Pairing with the strands of a VirK family protein

The target is a VirK family protein from Enterobacteriaceae, and the surface covered here is mostly strands. Two stretches of target strand offer their backbones for pairing, and around them sit threonines, a few greasy side chains, a pair of arginines and some scattered acids. The binder is a small protein of 74 residues: two strands, a loop and two helices. Every structure and every outcome below is computed, not measured: a prediction model's view of the interface sorts the variants, and no laboratory assay has tested them.

Target sequence: MQHEKTIKYEEIKSALMAGHNVSFTFELDFCQHHHPEVNNIIVTGRQRIESYMIYRNIDSMECIAFSTQHLTITSNGTPVIEISKYVIKNTDAKNITLKNYFLAPHDYSALKDPLFFEGNLGESFIFILHNSSTYNTEK

Starting binder sequence: KIYLSAYPEGGFKLLFDDNDDDDEPVSDEQKAFLLQLLEQAYQKAMAAAGGDPERRARLERLYQRAVAVILAAR

Folding the sequences together gives this model.
């Protein structure tokens, strides 16, 4: 219980709205997905939330949406742009989803079908709240 | 096909897509290139982990799994 503090939806929302730096680590091994063609998903990474949107979905459930982008390389040397779209739902279980797009760098055309993952805060996605501003001067 | 990326704040992603684009085998040269990139990303992740022994042990286990996936690719 006291070893792992699970940062909950309201804490993430409050930090983002206060302009604090919010980052997260993620391990997709703990996510549910239905992609039998995609094996050995090994992800241990840390990313920062650069921008976000808070909205209510069709079920009137409050959600936080954000995205990240990074460059990926394939085994045949081809560069790929990955866009990762995250949604955090204000609920107790299966409260974070990830849709991962694989795009060509020159025109953003899709190189494969996107992947979907479902996980839980404090398990597959662990958020880190900082007291510093998100206005970092590094460029 | 193997997708390999490194995260700017530390960490790596390896994803093995065993779909219909397996008509191009992964050469030993390509494996060596991927292993080099993976090791660089791993070292950056270990530096970012600092002195946290649980996180460092986890990173090493995940790195070893990623190495095995690259070496076993055909």
């Amino acid at each position: 219980m006291q070893h792992e503090k699970t940062i909950k939806y309201e804490e993430i929302k409050s930090a983002l709205m206060a302009g604090h730096n919010v980052s997260f680590t993620f391990e997709l091994d703990f996510c549910q997905h239905h992609h039998p063609e995609v094996n050995n998903i090994i992800v241990t990474g840390r990313q920062r939330i650069e921008s976000y949107m808070i909205y209510r979905n069709i079920d009137s459930m409050e959600c936080i949406a954000f995205s990240t982008q990074h460059l990926t390389i394939t085994s045949n040397g081809t560069p790929v742009i990955e866009i990762s779209k995250y949604v955090i739902k204000n609920t107790d279980a299966k409260n974070i989803t990830l849709k991962n797009y694989f795009l060509a760098p020159h025109d953003y055309s899709a190189l494969k079908d996107p992947l979907f993952f479902e996980g839980n805060l404090g398990e597959s996605f662990i958020f880190i709240l900082h007291n510093s501003s998100t206005y970092n001067t590094e460029k | 096909k193997i997708y390999l990326s490194a995260y700017p704040e530390g960490g790596f992603k390896l994803l093995f897509d065993d779909n219909d684009d397996d008509d191009e085998p992964v050469s030993d040269e390509q494996k060596a290139f991927l292993l080099q990139l993976l090791e660089q990303a791993y070292q950056k992740a270990m530096a970012a982990a600092g002195g946290d022994p649980e996180r460092r042990a986890r990173l090493e286990r995940l790195y070893q799994r990623a190495v095995a996936v690259i070496l076993a690719a055909r």

In the starting model, the binder's first strand pairs with the target around I73 and S75, and its second strand pairs with the target from N39 to R46. Binder helix 1 lies near target I73 and S75, while helix 2 reaches target E27, I42 and T44. Each variant below carries one substitution and is compared with the parent sequence, meaning the best design so far. A substitution is kept only if the variant is predicted to beat that parent.

The first variant changes L to V at position 14, in the binder's second strand. L14 pairs with target I42 through its backbone. Against the target, the substitution makes for a better binder, by prediction, and V14 joins the parent sequence. The backbone pairing with I42 is unchanged. Valine is smaller than leucine and still greasy, which may suit this spot, but the contacts at the position don't explain the gain.

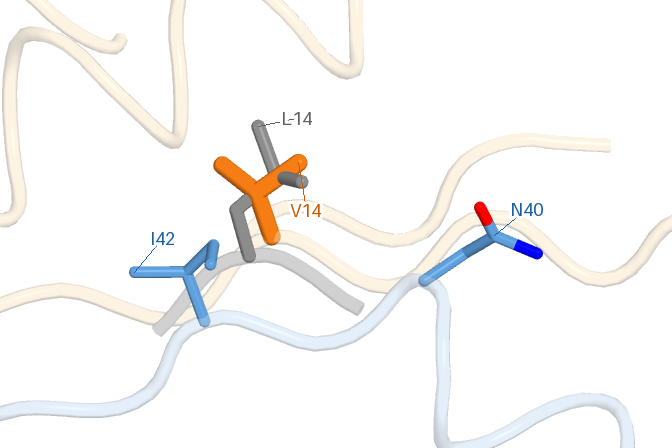
L to V at position 14 of the binder, with the old side chain in gray, the new one in orange and target residues N40 and I42 in blue. In every panel, a dashed line is a polar contact in that particular model; the text goes by what most predictions agree on, which may be fewer bonds.

Next comes L to F at position 34, in helix 1, where the leucine rests against target S75. Scored by the model, the verdict is a predicted loss, so L34 stays. F34 actually touches more of the target, reaching I73 and T74 as well as S75, while nearby Q30 of the binder loses its contact with S75. The likely problem is size: the ring may be too bulky for this place.

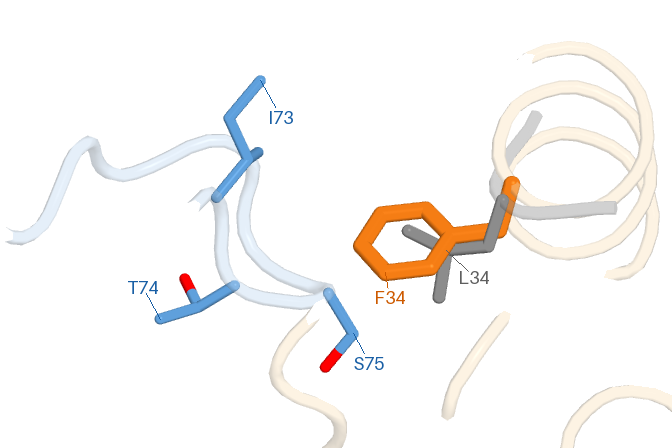
L to F at position 34 of the binder, beside target residues I73, T74 and S75.

A change is then made at the start of the first strand: I to V at position 2. I2 bonds to target S75 through its backbone and also rests its side chain on that serine. The predicted outcome for binding is no real change, and the parent sequence keeps I2. V2 retains the backbone bonds but loses the side-chain contact, as expected of a smaller residue. Here that loss seems to cost little.

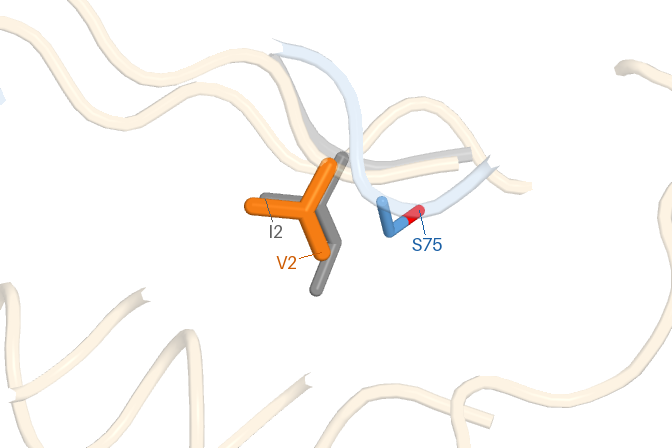
I to V at position 2 of the binder, next to target residue S75.

Position 34 returns with L to A. The parent's leucine still lies against target S75. Compared with the running best, this variant is predicted to be weaker, and it is set aside. A34 has no steady contact with the target, and binder residues V26 and L62 each lose a contact too. Alanine is probably too small to fill the space.

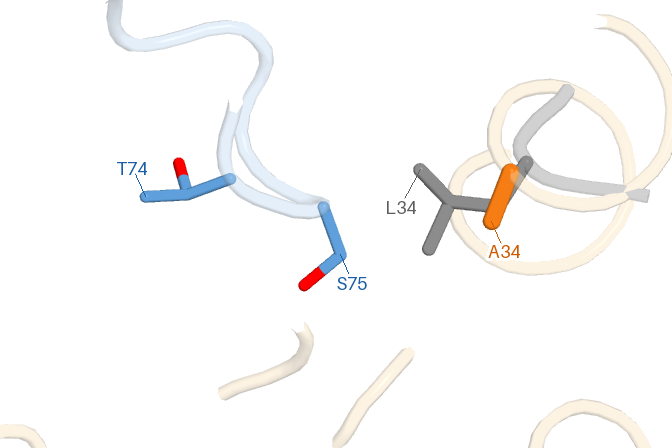
L to A at position 34 of the binder, near target residues T74 and S75.

The same position is then given L to I, a swap between two greasy side chains of equal size but different branching. When isoleucine is introduced, the complex with the target is predicted to be tighter, and I34 enters the parent sequence. I34 touches S75 just as L34 did. Nearby, F33 of the binder gains contact with target G77, while V26 loses its contact with S75. The shape of isoleucine may simply fit better, though the contacts alone don't settle it.

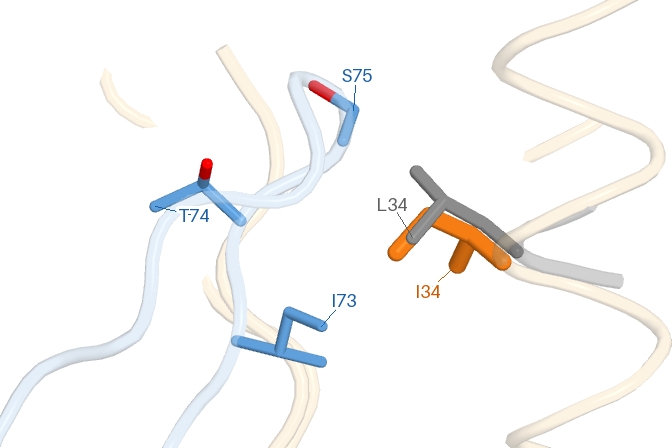
L to I at position 34 of the binder, with target residues I73, T74 and S75.

In the middle of the second strand, F becomes M at position 12. F12 pairs with target T44 through its backbone and lays its ring against the same threonine. Against the target, this makes for a much worse binder, by prediction, and F12 stays. M12 keeps the backbone pairing but loses the side-chain contact, and binder R55 drops its hydrogen bond to T44. Methionine is greasy but has no ring, which may be what is missed.

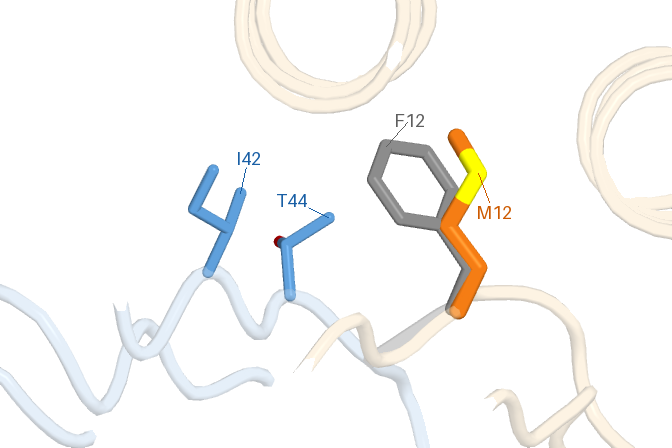
F to M at position 12 of the binder, with target residues I42 and T44.

In the first strand, L to F at position 4 is tried. L4 pairs with target I73 through its backbone. Scored against the parent, the verdict is neutral in the model, and L4 is kept. F4 holds the pairing and adds side-chain contact with I73, but binder N19 and F33 each lose a contact elsewhere. The extra contact may be offset by those losses.

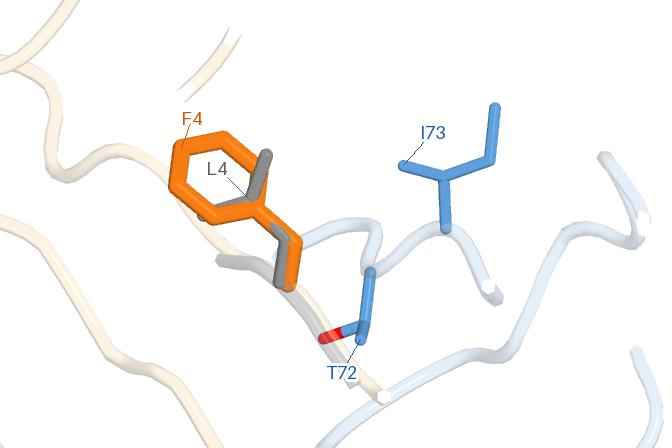
L to F at position 4 of the binder, close to target residues T72 and I73.

Position 12 is tested again, now with F to V. The parent's phenylalanine still pairs with target T44 and covers it with its ring. The predicted outcome for binding is a steep decline, and F12 remains. The model no longer places this variant on the target with confidence, so there are no new contacts to read. Valine, like methionine, lacks the ring, and it is much smaller than phenylalanine.

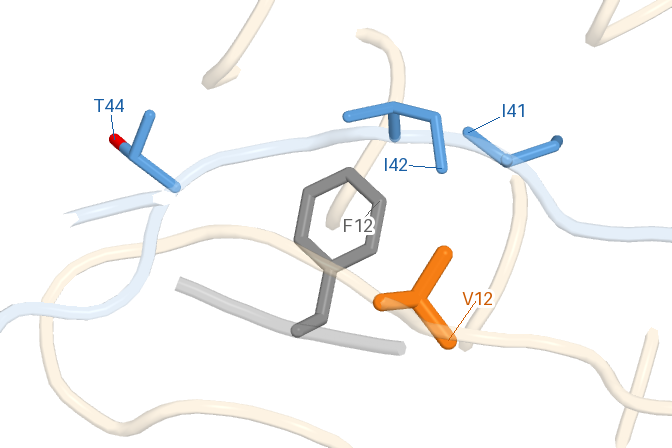
F to V at position 12 of the binder, shown with target residues I41, I42 and T44.

On helix 2, L to A is made at position 62, where the leucine touches target I42 and T44. Set beside the running best, the variant is predicted to be equivalent, so L62 stays. A62 keeps contact with T44 only, and binder Y7 loses its touch on target V43. The smaller side chain gives up some greasy contact, yet the model seems to place little weight on it.

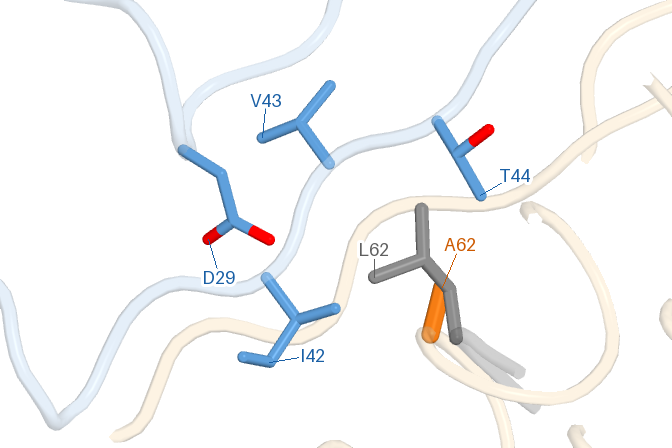
L to A at position 62 of the binder, with target residues D29, I42, V43 and T44.

Near the end of the second strand, F to Y is introduced at position 16. F16 pairs with target N40 through its backbone and rests its ring on that asparagine. With tyrosine there, the complex with the target is predicted to be tighter, and Y16 joins the parent sequence. Its contacts with N40 are the same, and a few contacts elsewhere disappear. Tyrosine keeps the ring and adds a polar hydroxyl, which may suit a polar neighbor such as N40.

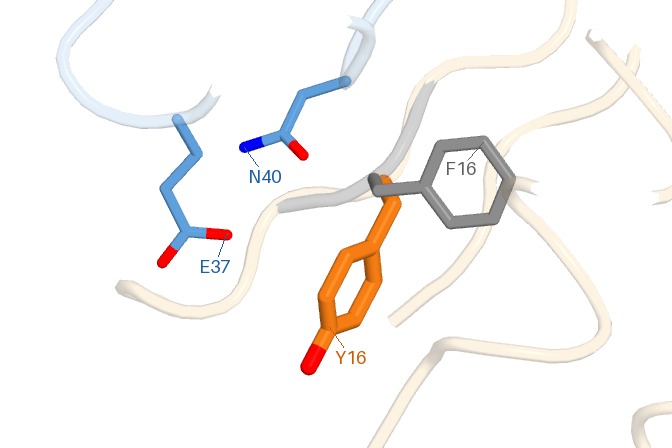
F to Y at position 16 of the binder, beside target residues E37 and N40.

I to V at position 2 is now repeated in the updated parent, where I2 again has its backbone bonds and side-chain contact with target S75. Against the target, it makes this time for a worse binder, by prediction, and I2 stays. V2 again keeps only the backbone bonds. Binder E9 also loses a hydrogen bond to target S23, and R55 loses its salt bridge with target E27. Those distant losses may explain why the same substitution costs more here.

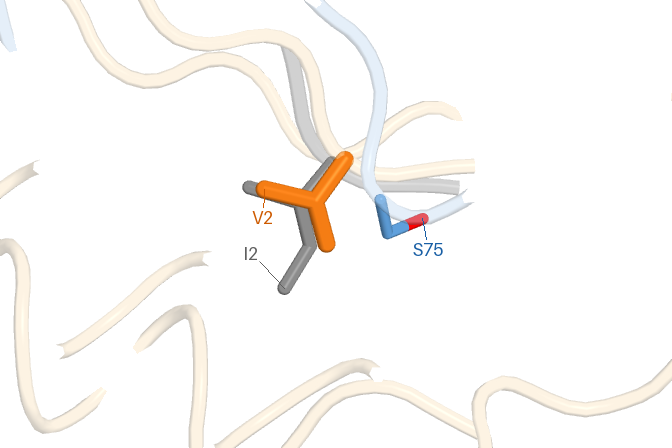
I to V at position 2 of the binder in the updated parent, with target residue S75.

One position along, Y becomes V at position 3. Y3 spreads across target T72, T74, F102 and K112. The verdict on this substitution is a large predicted loss, and Y3 is kept. V3 makes only slight contact with T72, I73, T74 and F102, and none with K112. A small side chain probably can't cover the area that the tyrosine ring does.

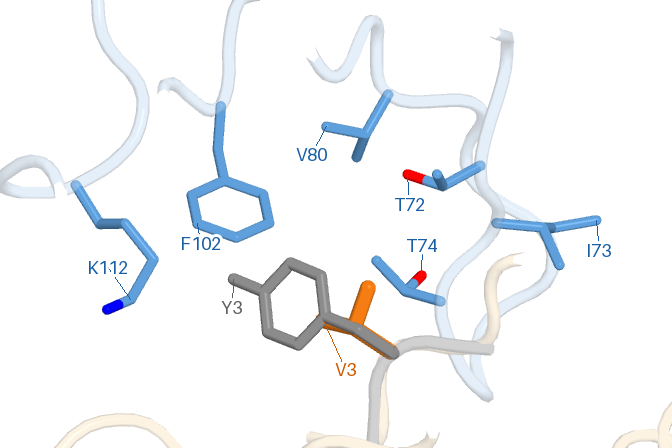
Y to V at position 3 of the binder, among target residues T72, I73, T74, V80, F102 and K112.

In the loop after the second strand, D is changed to N at position 18. D18 has no steady contact with the target. The predicted outcome for binding is no real change, and the aspartate stays. N18 only grazes target N40. Removing a negative charge matters little, it seems, where the residue is hardly engaged.

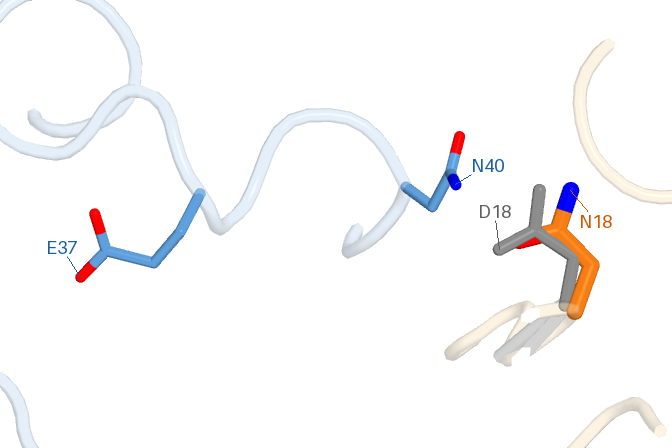
D to N at position 18 of the binder, near target residues E37 and N40.

Position 62 comes up again with L to R. In the current parent, L62 touches target E27, I42 and T44. Compared with the running best, the variant is predicted to be equivalent, so L62 remains. R62 forms salt bridges with target E27 and D29 and still touches I42 and T44, while binder E54 ends up near target E4, a like charge. Since E27 already has binder arginines 55 and 58 beside it, another positive charge may add little.

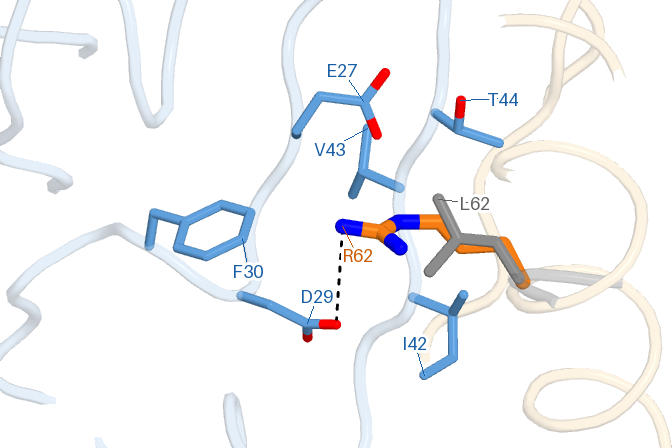
L to R at position 62 of the binder, around target residues E27, D29, F30, I42, V43 and T44.

In the second strand, G to K is made at position 11, where the glycine makes only light contact with target T44 and G45. When lysine is introduced, the complex with the target is predicted to be far weaker, and G11 stays. The model loses its confident placement of the binder, so the new contacts can't be read. A long, charged side chain probably has no room where glycine had none at all.

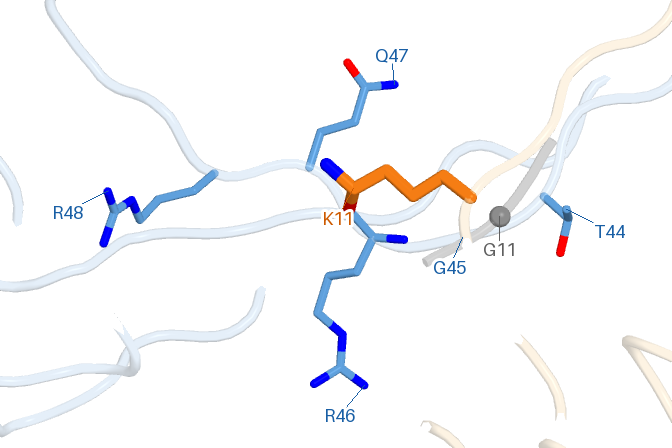
G to K at position 11 of the binder, with target residues T44, G45, R46, Q47 and R48.

At position 9, also in the second strand, E is replaced by G. E9 bonds to target S23 and lies against target R46 and R48. Against the target, the substitution makes for a worse binder, by prediction, and E9 stays. G9 pairs with R46 through its backbone but has no side chain to offer. Binder L4 and Y7 pick up new contacts, which don't make up the difference. Losing a negative charge beside two arginines is the likely cost.

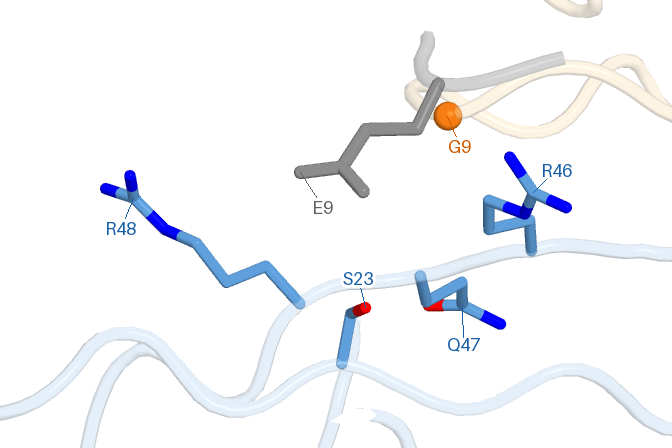
E to G at position 9 of the binder, with target residues S23, R46, Q47 and R48.

The best design therefore carries three substitutions, L to V at 14, L to I at 34 and F to Y at 16, and is predicted to be far better than the starting binder.

Final binder sequence: KIYLSAYPEGGFKVLYDDNDDDDEPVSDEQKAFILQLLEQAYQKAMAAAGGDPERRARLERLYQRAVAVILAAR

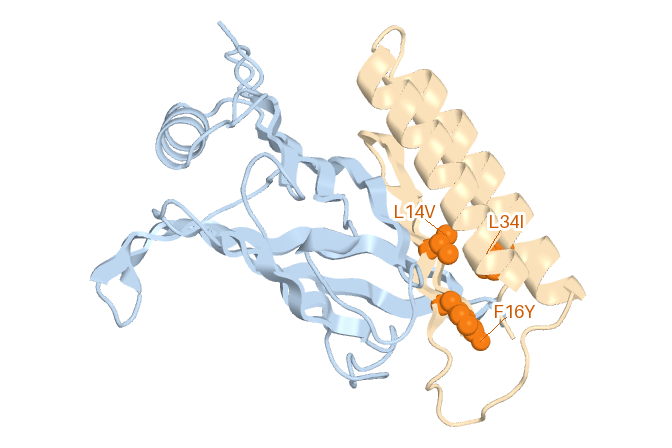
The whole final complex, with the target in pale blue, the binder in pale orange and the side chains that differ from the start as orange spheres.

What this target wants, as far as the predictions go, is a pair of binder strands that keep their backbone pairing, with well-chosen side chains along them. Position 12 carries much of the interface: phenylalanine against T44 is favored, and both ringless replacements are predicted to do far worse. Position 3 favors a broad aromatic such as tyrosine, which reaches from T72 to K112; valine is too small there. Position 9 favors an acid facing R46 and R48, and position 11 should stay glycine rather than take a long, charged residue.

Other positions call for finer fitting. At 34, against S75, isoleucine is preferred over leucine, while phenylalanine and alanine both fall short, which points to a greasy residue of middling size. At 16, beside N40, tyrosine is preferred over phenylalanine, and at 14 valine over leucine, though the contacts don't say why. Isoleucine is the safer choice at 2, since valine is predicted to be neutral in one parent and worse in another. Positions 4, 18 and 62 tolerate the changes tried, so they are poor places to look for large gains. The binder's R55 and R58 near E27, and K13 near E82, form sensible charge pairs in the final model, but no variant tests them, so their worth remains open.